Target, bacterial purine nucleoside phosphorylase: MVSVLRPDGEQASQRSTPNADSTAALFDVSPLLSAAGFKHAFFTRIGGVSQFPLDSLNVAAGATGDDPAAVRENVRRCAAALGVRLEQLYFVSQIHSTDAVIIDGSEDRDEVVERKADITASRVSGVACAVRSADCVSVLLGDRRSGAVVAAHSGWRGTVANVVSAGVEVMRSLAPSPSIIAAIGPHIETCCFEVGEDVARDLASASSAGPSVIDRSFAKPHVNLRRVIRAQLVSAGVDDASIDDVPGCTVCNVERYFSFRRDADKSGRMLAAIVARSGATP

Starting minibinder: FGDYFDELGDLDGFTIEQLISILETLIKFLKKVDPNSPEAKEILETMEEVIEEIIKKIKEELEKQ

The predicted pose of the binder on its target:
């Protein structure tokens, strides 16, 4: 078998992954989170062991019908890329809610994955909090002061419900007066996010950005989820300069991302994760 | 299995063939759960939405003829 090595020169923000390696998970990072000392990743579909049509870094077994052993190896590779043990990498069963699970690192991850929520959070150094997606927005939060972290899953229903504001409130419950960095990961961008008129109106009402988030130059409305979520974070008290955009349309780039809108049942799921760190000494 | 259905957004964006494939997956999940559970109720409600969309798209195709 001939492995294909991709040059690192086109990585968007920084080189956190070595040259393409069939045993290493490929991911994008936020420069702001990295500069603040947070190990984190927006993983792609590349660098796992799952087979077509879930090739290759699929992290959801039940939702996709994938081989559980392949999914476990893929998650292990994600944990390795984050510098944590598999047992310290947590995600939940997402239900388009604003509910959260706070992790202290003692939990059995196999029990946590069954819990229904859309936010994972921790203040315990070395705990990795994660969400899974194929098109929905993954938002990672880190508190510069305490090192507490939040991972939030914001699909369109979660966006209408303002799940990122709930994530900021969870951060405030973990750390007094937090200094929050937020990173908005790759997702279905405006170029591809066609919706019905009712969904467009609900999303336009979901933030102070208002109807300008709707692009009406297409036959049906398209919505800019990134703009909605950025406005929600600012309204929740996150400094605009501390909000990082990690670009990438999951529909357009079939080689890099899974996408449910594009592939439906043939799509895998990608992981987005952030590791809690120790805080600064007073 | 709580994590499958979050990705089902606006169903209008899927073809009839994709919607049928989604329905088949929902049937597989329904067979794995207690029929009286909250999970079964969610699956059935989602199946109803998918079936309604399939019917809508079939009616639209017939009206073009």
């Amino acid at each position: 078998m001939v492995s294909v090595l991709r040059p690192d020169g086109e990585q968007a923000s920084q080189r956190s992954t070595p040259n393409a390696d069939s045993t290493a998970a490929l991911f994008d990072v936020s420069p702001l989170l990295s500069a603040a000392g947070f190990k984190h990743a927006f993983f792609t579909r590349i660098g796992g062991v799952s087979q077509f049509p879930l090739d290759s870094l699929n992290v959801a077994a039940g939702a996709t019908g994938d081989d559980p052993a392949a999914v476990r190896e893929n998650v292990r590779r994600c944990a390795a890329a984050l510098g944590v043990r598999l047992e310290q990498l947590y995600f939940v069963s997402q239900i388009h809610s604003t509910d959260a699970v706070i992790i202290d690192g003692s939990e059995d991850r196999d029990e946590v994955v069954e819990r229904k929520a859309d936010i994972t959070a921790s203040r315990v150094s070395g705990v990795a909090c994660a969400v899974r997606s194929a098109d929905c927005v993954s938002v990672l939060l880190g508190d510069r002061r305490s090192g507490a972290v939040v991972a939030a899953h914001s699909g369109w229903r979660g966006t209408v419900a303002n799940v990122v504001s709930a994530g900021v409130e969870v951060m405030r419950s973990l750390a007094p007066s937090p200094s929050i960095i937020a990173a908005i990961g790759p997702h279905i961008e405006t170029c591809c996010f066609e919706v019905g008129e009712d969904v467009a109106r609900d999303l336009a009402s979901a933030s102070s950005a208002g109807p300008s988030v709707i692009d009406r130059s297409f036959a049906k409305p398209h919505v800019n989820l990134r703009r909605v979520i950025r406005a929600q974070l600012v309204s929740a008290g996150v400094d605009d300069a501390s909000i990082d955009d990690v670009p990438g349309c999951t529909v357009c780039n079939v080689e890099r991302y899974f996408s449910f809108r594009r592939d439906a049942d043939k799509s895998g799921r990608m992981l987005a994760a952030i590791v809690a760190r120790s805080g600064a000494t007073p | 299995f709580g994590d499958y259905f979050d990705e089902l957004g606006d169903l209008d964006g899927f073809t009839i063939e994709q919607l049928i494939s989604i329905l088949e997956t929902l049937i597989k999940f329904l067979k794995k759960v207690d029929p009286n559970s909250p999970e079964a109720k969610e699956i059935l409600e989602t199946m109803e939405e998918v079936i309604e969309e399939i019917i809508k798209k079939i009616k639209e195709e017939l009206e073009k003829q």

All structures and binding outcomes below were predicted by computation, and none was measured.

## Candidate 1

The swap I22->H was expected to leave affinity about unchanged. In the binder's first helix, isoleucine had only grazed target F260, A264 and D265, whereas histidine packed against F260 and A264. Binder K57 also came near the like-charged target K220, perhaps offsetting any benefit. The starting design remained the incumbent.

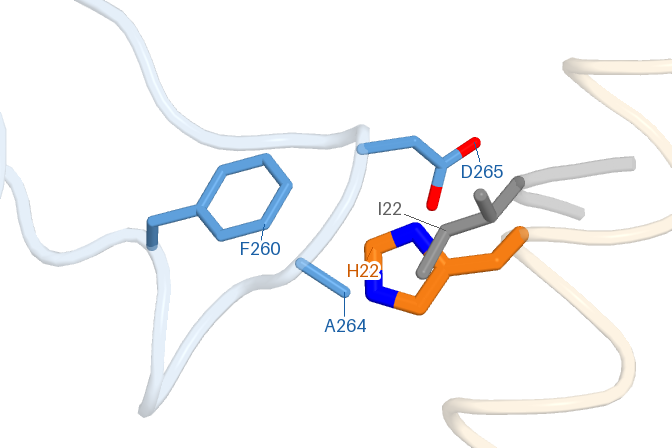
I22->H, with the old side chain in gray, the new in orange, and target F260, A264 and D265 in blue. Dashes in these pictures mark polar contacts in a single prediction; the text follows the consensus of the predictions, so the two can differ.

## Candidate 2

G2->Y/I22->Y made no appreciable difference to predicted affinity. Loop residue G2 had brushed target Q94 and I95, while its replacement rested on target G62. Binder Y22 lay against target F260 and D265, but binder D6 stopped packing on target H153. Neither swap was kept.

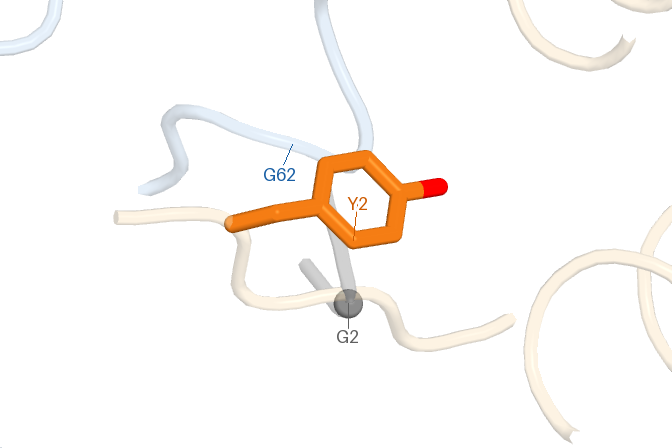
G2->Y beside target G62, with the old binder superimposed on the new pose.

## Candidate 3

With E7->Q/F14->M, affinity was expected to stay roughly level. In the binder's loop, E7 had hydrogen-bonded to the backbone of target A134, and F14 had packed against target F260, R261 and A264. The candidate could not be placed reliably, so the tie was weak evidence that either residue was dispensable. The incumbent stood.

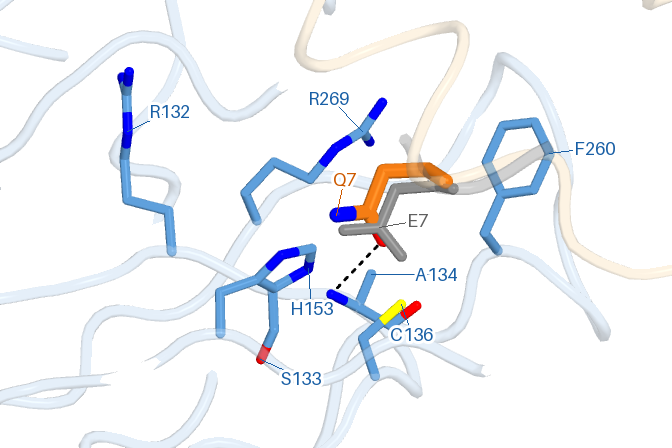
E7->Q among target S133, A134, C136, H153, F260 and R269.

## Candidate 4

D10->P was expected to enhance affinity greatly. The loop aspartate had hydrogen-bonded to the backbone of target G196. Proline instead nestled against target W156, F193, V195 and V199, and its backbone bonded to target R261. Binder E7 gained a hydrogen bond to target H153, and binder D12 packed on target V195.

This aromatic and aliphatic patch probably suited a nonpolar ring better than a carboxylate, which is costly to strip of water. Proline may also have stiffened the loop. The candidate became the incumbent.

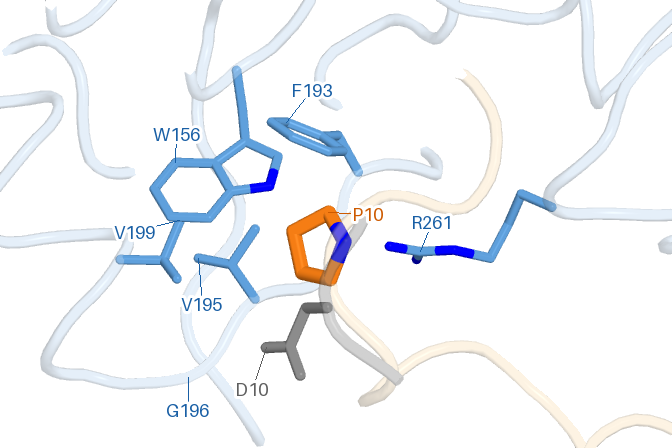
D10->P with target W156, F193, V195, G196, V199 and R261.

## Candidate 5

The loop swap F5->Q was expected to reduce affinity. Both side chains only skimmed target H96 and R157, so local contacts did not explain the decline. The cause may have been indirect: binder E7 gained a salt bridge to target R269 but lost its hydrogen bonds to target A134 and H153 and its packing on C136. The binder kept F5.

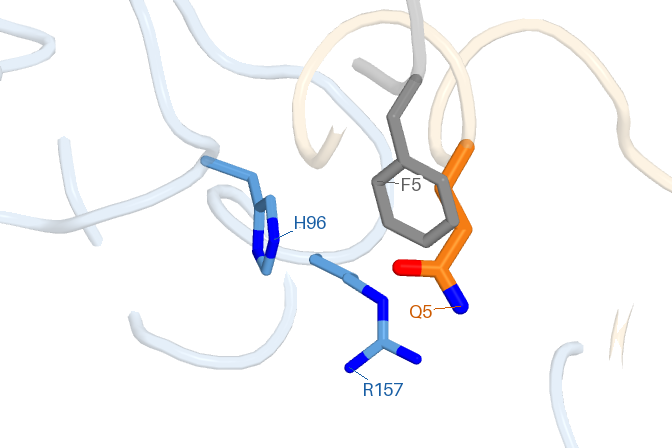
F5->Q near target H96 and R157.

## Candidate 6

Predicted affinity held about steady with Y4->F. Both rings packed against target F260 and D265, suggesting that the hydroxyl added little, and phenylalanine also reached target A63. New contacts from binder D6 to target H153 and binder F29 to target A63 brought no clear gain, and the swap was not adopted.

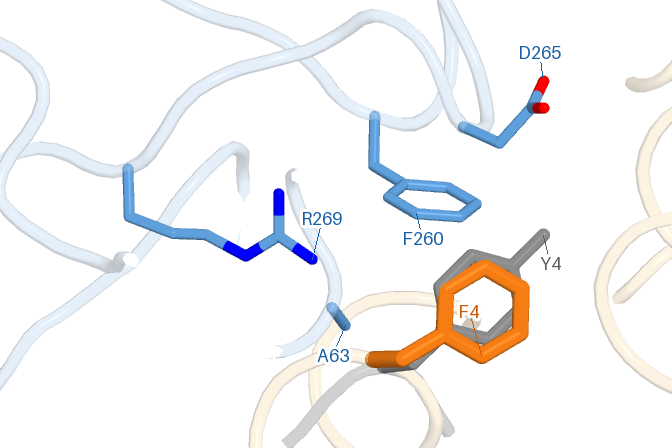
Y4->F with target A63, F260, D265 and R269.

## Candidate 7

D6->S was expected to have little effect on affinity. Serine leaned on target Q94 as aspartate had, implying that this loop contact did not need a negative charge. Candidate 4 remained the incumbent.

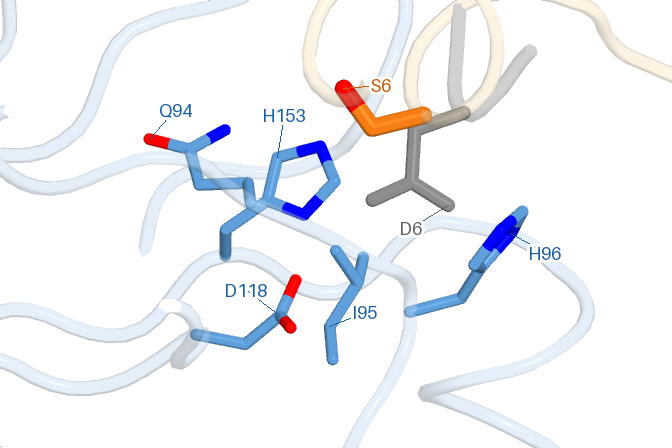
D6->S alongside target Q94, H96 and H153.

## Candidate 8

Together, D3->E/Y4->F/D6->S/F14->Y were expected to enhance affinity. The longer E3 kept the salt bridge to target R132, adding packing on target A63 and R132 and a hydrogen bond to the Q94 backbone. The backbone of binder S6 bonded to target H153, while both aromatic positions kept their partners. Elsewhere, binder I22 settled on target F260, and binder P10 lost its bond to target R261.

Because the swaps at positions 4 and 6 had been neutral alone, E3 was a plausible contributor, but its effect was not isolated. All four passed into the new incumbent.

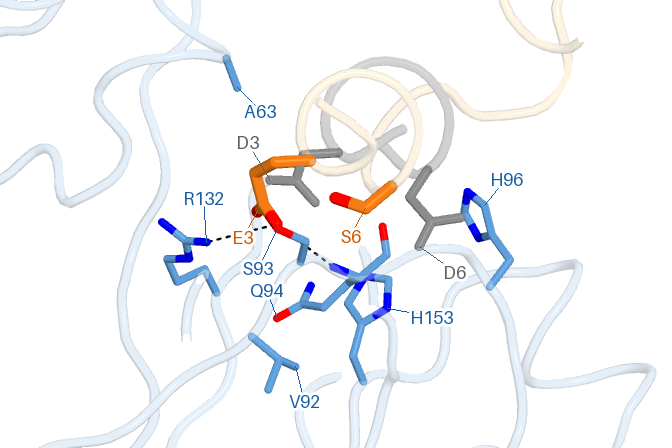
D3->E and D6->S with target A63, Q94, R132 and H153.

## Candidate 9

The pair E3->T/D12->E was expected to enhance affinity. Threonine gave up the salt bridge to target R132 and the contacts with A63 and Q94. It still packed on R132, and now also lay against target R269, hydrogen-bonding to it through both backbone and side chain. Binder D12 had packed on target V195 and bonded to the G196 backbone, whereas E12 simply rested on G196. Binder E7 no longer packed on target R269.

A short hydroxyl side chain may have fitted well beside these arginines, although the swaps were not tested separately. Both were carried forward.

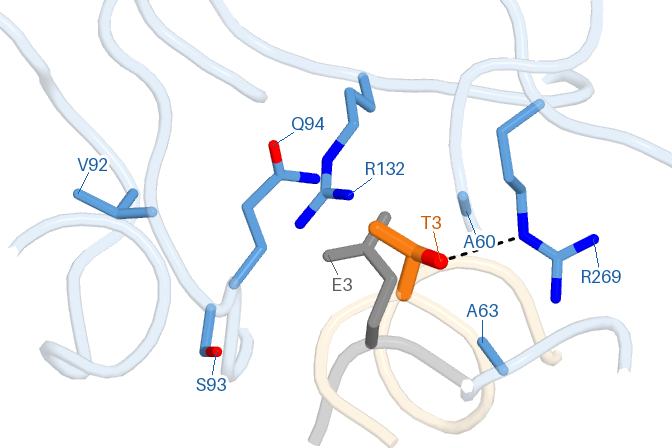
E3->T with target A63, Q94, R132 and R269.

## Candidate 10

T3->Q/F5->S/E7->R/Q18->Y was expected to reduce affinity sharply, and no dependable binding geometry emerged. In the incumbent, E7 had hydrogen-bonded to target H153 and the backbones of A134 and C136, a niche probably ill suited to a long, positive arginine. However, binder T3 had also bonded to target R269, and binder Q18 to the backbones of target R261 and R262, so no single swap could be blamed. All were discarded.

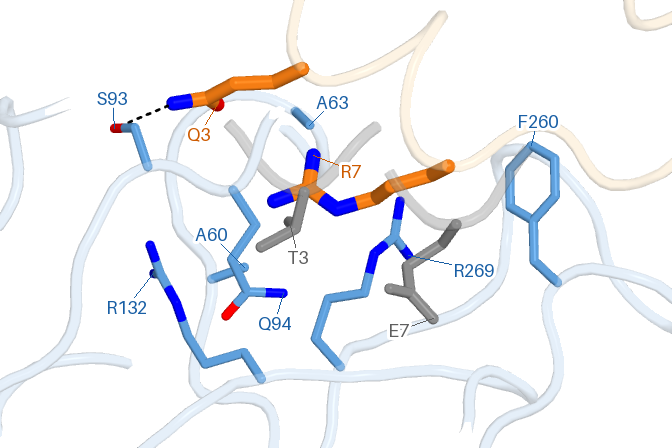
E7->R and T3->Q with target Q94, R132, F260 and R269.

## Candidate 11

A large reduction in affinity was expected from F4->A/Y14->K/F29->M/E39->G. The swaps removed the loop rings that had packed on target F260, along with the second helix's salt bridge from E39 to target K116. Binder F29 had scarcely met target G62 and A63. Lost aromatic packing and charge pairing were plausible causes, but the new complex was too uncertain to show this. The incumbent was retained.

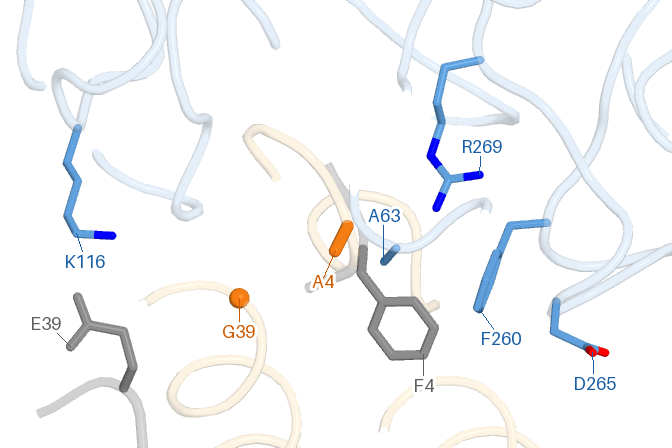
F4->A and E39->G with target K116, F260 and D265.

## Candidate 12

F4->Y/Y14->F/F29->K/T46->V was expected to reduce affinity. Binder Y4 hydrogen-bonded to target D265, and binder K29 to the backbone of target G62. Position 14 kept its packing, position 46 made no steady contact before or after, and binder P10 regained its bond to target R261. However, binder T3 lost its packing on target R132 and its side-chain bond to R269, which may have outweighed the gains. The candidate was dropped.

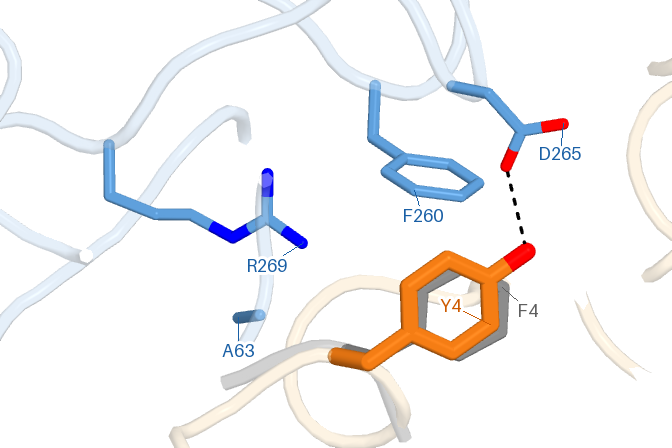
F4->Y beside target A63, F260, D265 and R269.

## Candidate 13

T25->S left expected affinity essentially the same. In the first helix, serine preserved both the hydrogen bond and the packing with target D265, suggesting that threonine's methyl group mattered little. The incumbent kept T25.

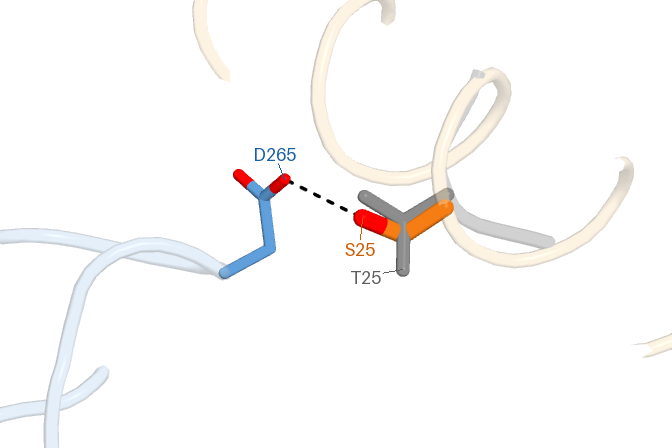
T25->S next to target D265.

## Candidate 14

The combination S6->Q/Y14->D/F29->W/K57->R was expected to reduce affinity severely. Aspartate replaced a ring that had lain against target F260 and R261. Bulk was added at binder position 6, beside target Q94, and at position 29, while R57 retained a positive charge that had sat near target K220. Without a trustworthy pose, these possible causes could not be separated, and none of the swaps was kept.

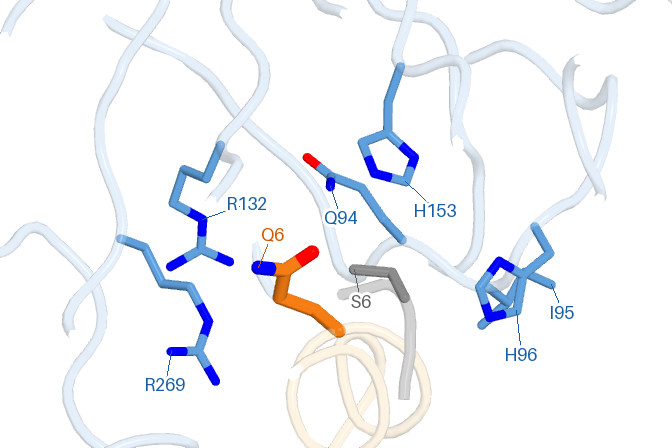
S6->Q near target Q94, H96 and H153, with the candidate superimposed on the earlier design's pose.

## Candidate 15

S6->H/S21->D was expected to reduce affinity greatly. Histidine kept the packing on target Q94 and added contacts with target H153 and H96. In the first helix, however, S21 had hydrogen-bonded to target D265 and K266, whereas aspartate made no lasting contact, possibly because D265 repelled it. Binder T3 also lost its bonds to target R269, and binder Q18 its packing on target A264. Either swap could have contributed, and the incumbent stood.

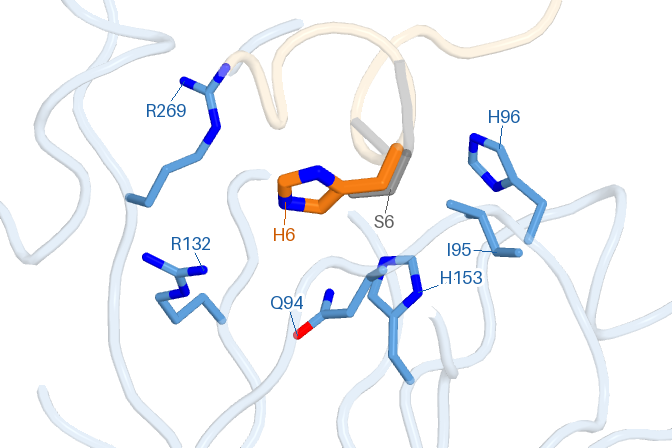
S6->H with target Q94, H96, H153 and R269.

## Final design and target preferences

Candidate 9 was the best overall, with far higher predicted affinity than the start and a confidently modelled interface. It carried D3->T/Y4->F/D6->S/D10->P/D12->E/F14->Y.

Final sequence: FGTFFSELGPLEGYTIEQLISILETLIKFLKKVDPNSPEAKEILETMEEVIEEIIKKIKEELEKQ

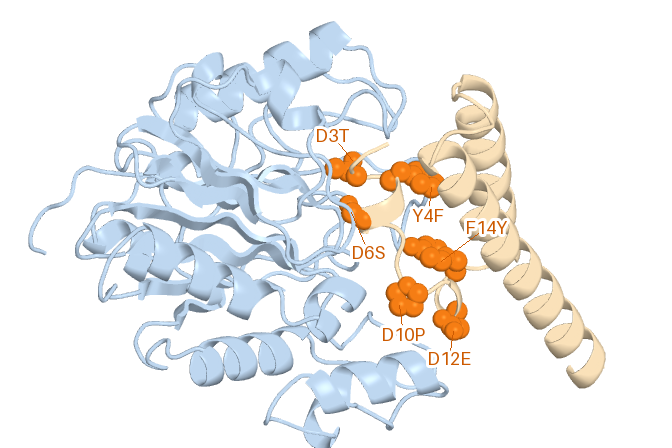
The final complex, with the target in pale blue, the binder in pale orange and side chains differing from the start as orange spheres.

The predictions favored an interface carried mainly by the binder's N-terminal loop. The clearest preference was for proline at position 10, against target W156, F193, V195 and V199. Contacts and combined swaps gave less direct support for threonine at 3 beside target R132 and R269, glutamate at 7 bonding to target A134, C136 and H153, and aromatic rings at 4 and 14 around target F260. Phenylalanine was preferred to glutamine at 5. In the first helix, neutral polar side chains at 18, 21 and 25 bonded to the target loop spanning R261 to K266, with serine or threonine serving at 25.

The predictions disfavored combinations that stripped the aromatic rings, reversed the charge at 7, enlarged position 6 or placed an acid at 21. Added contacts alone often brought no benefit, and candidates that gained them while losing hydrogen bonds from binder T3 or E7 had lower predicted affinity.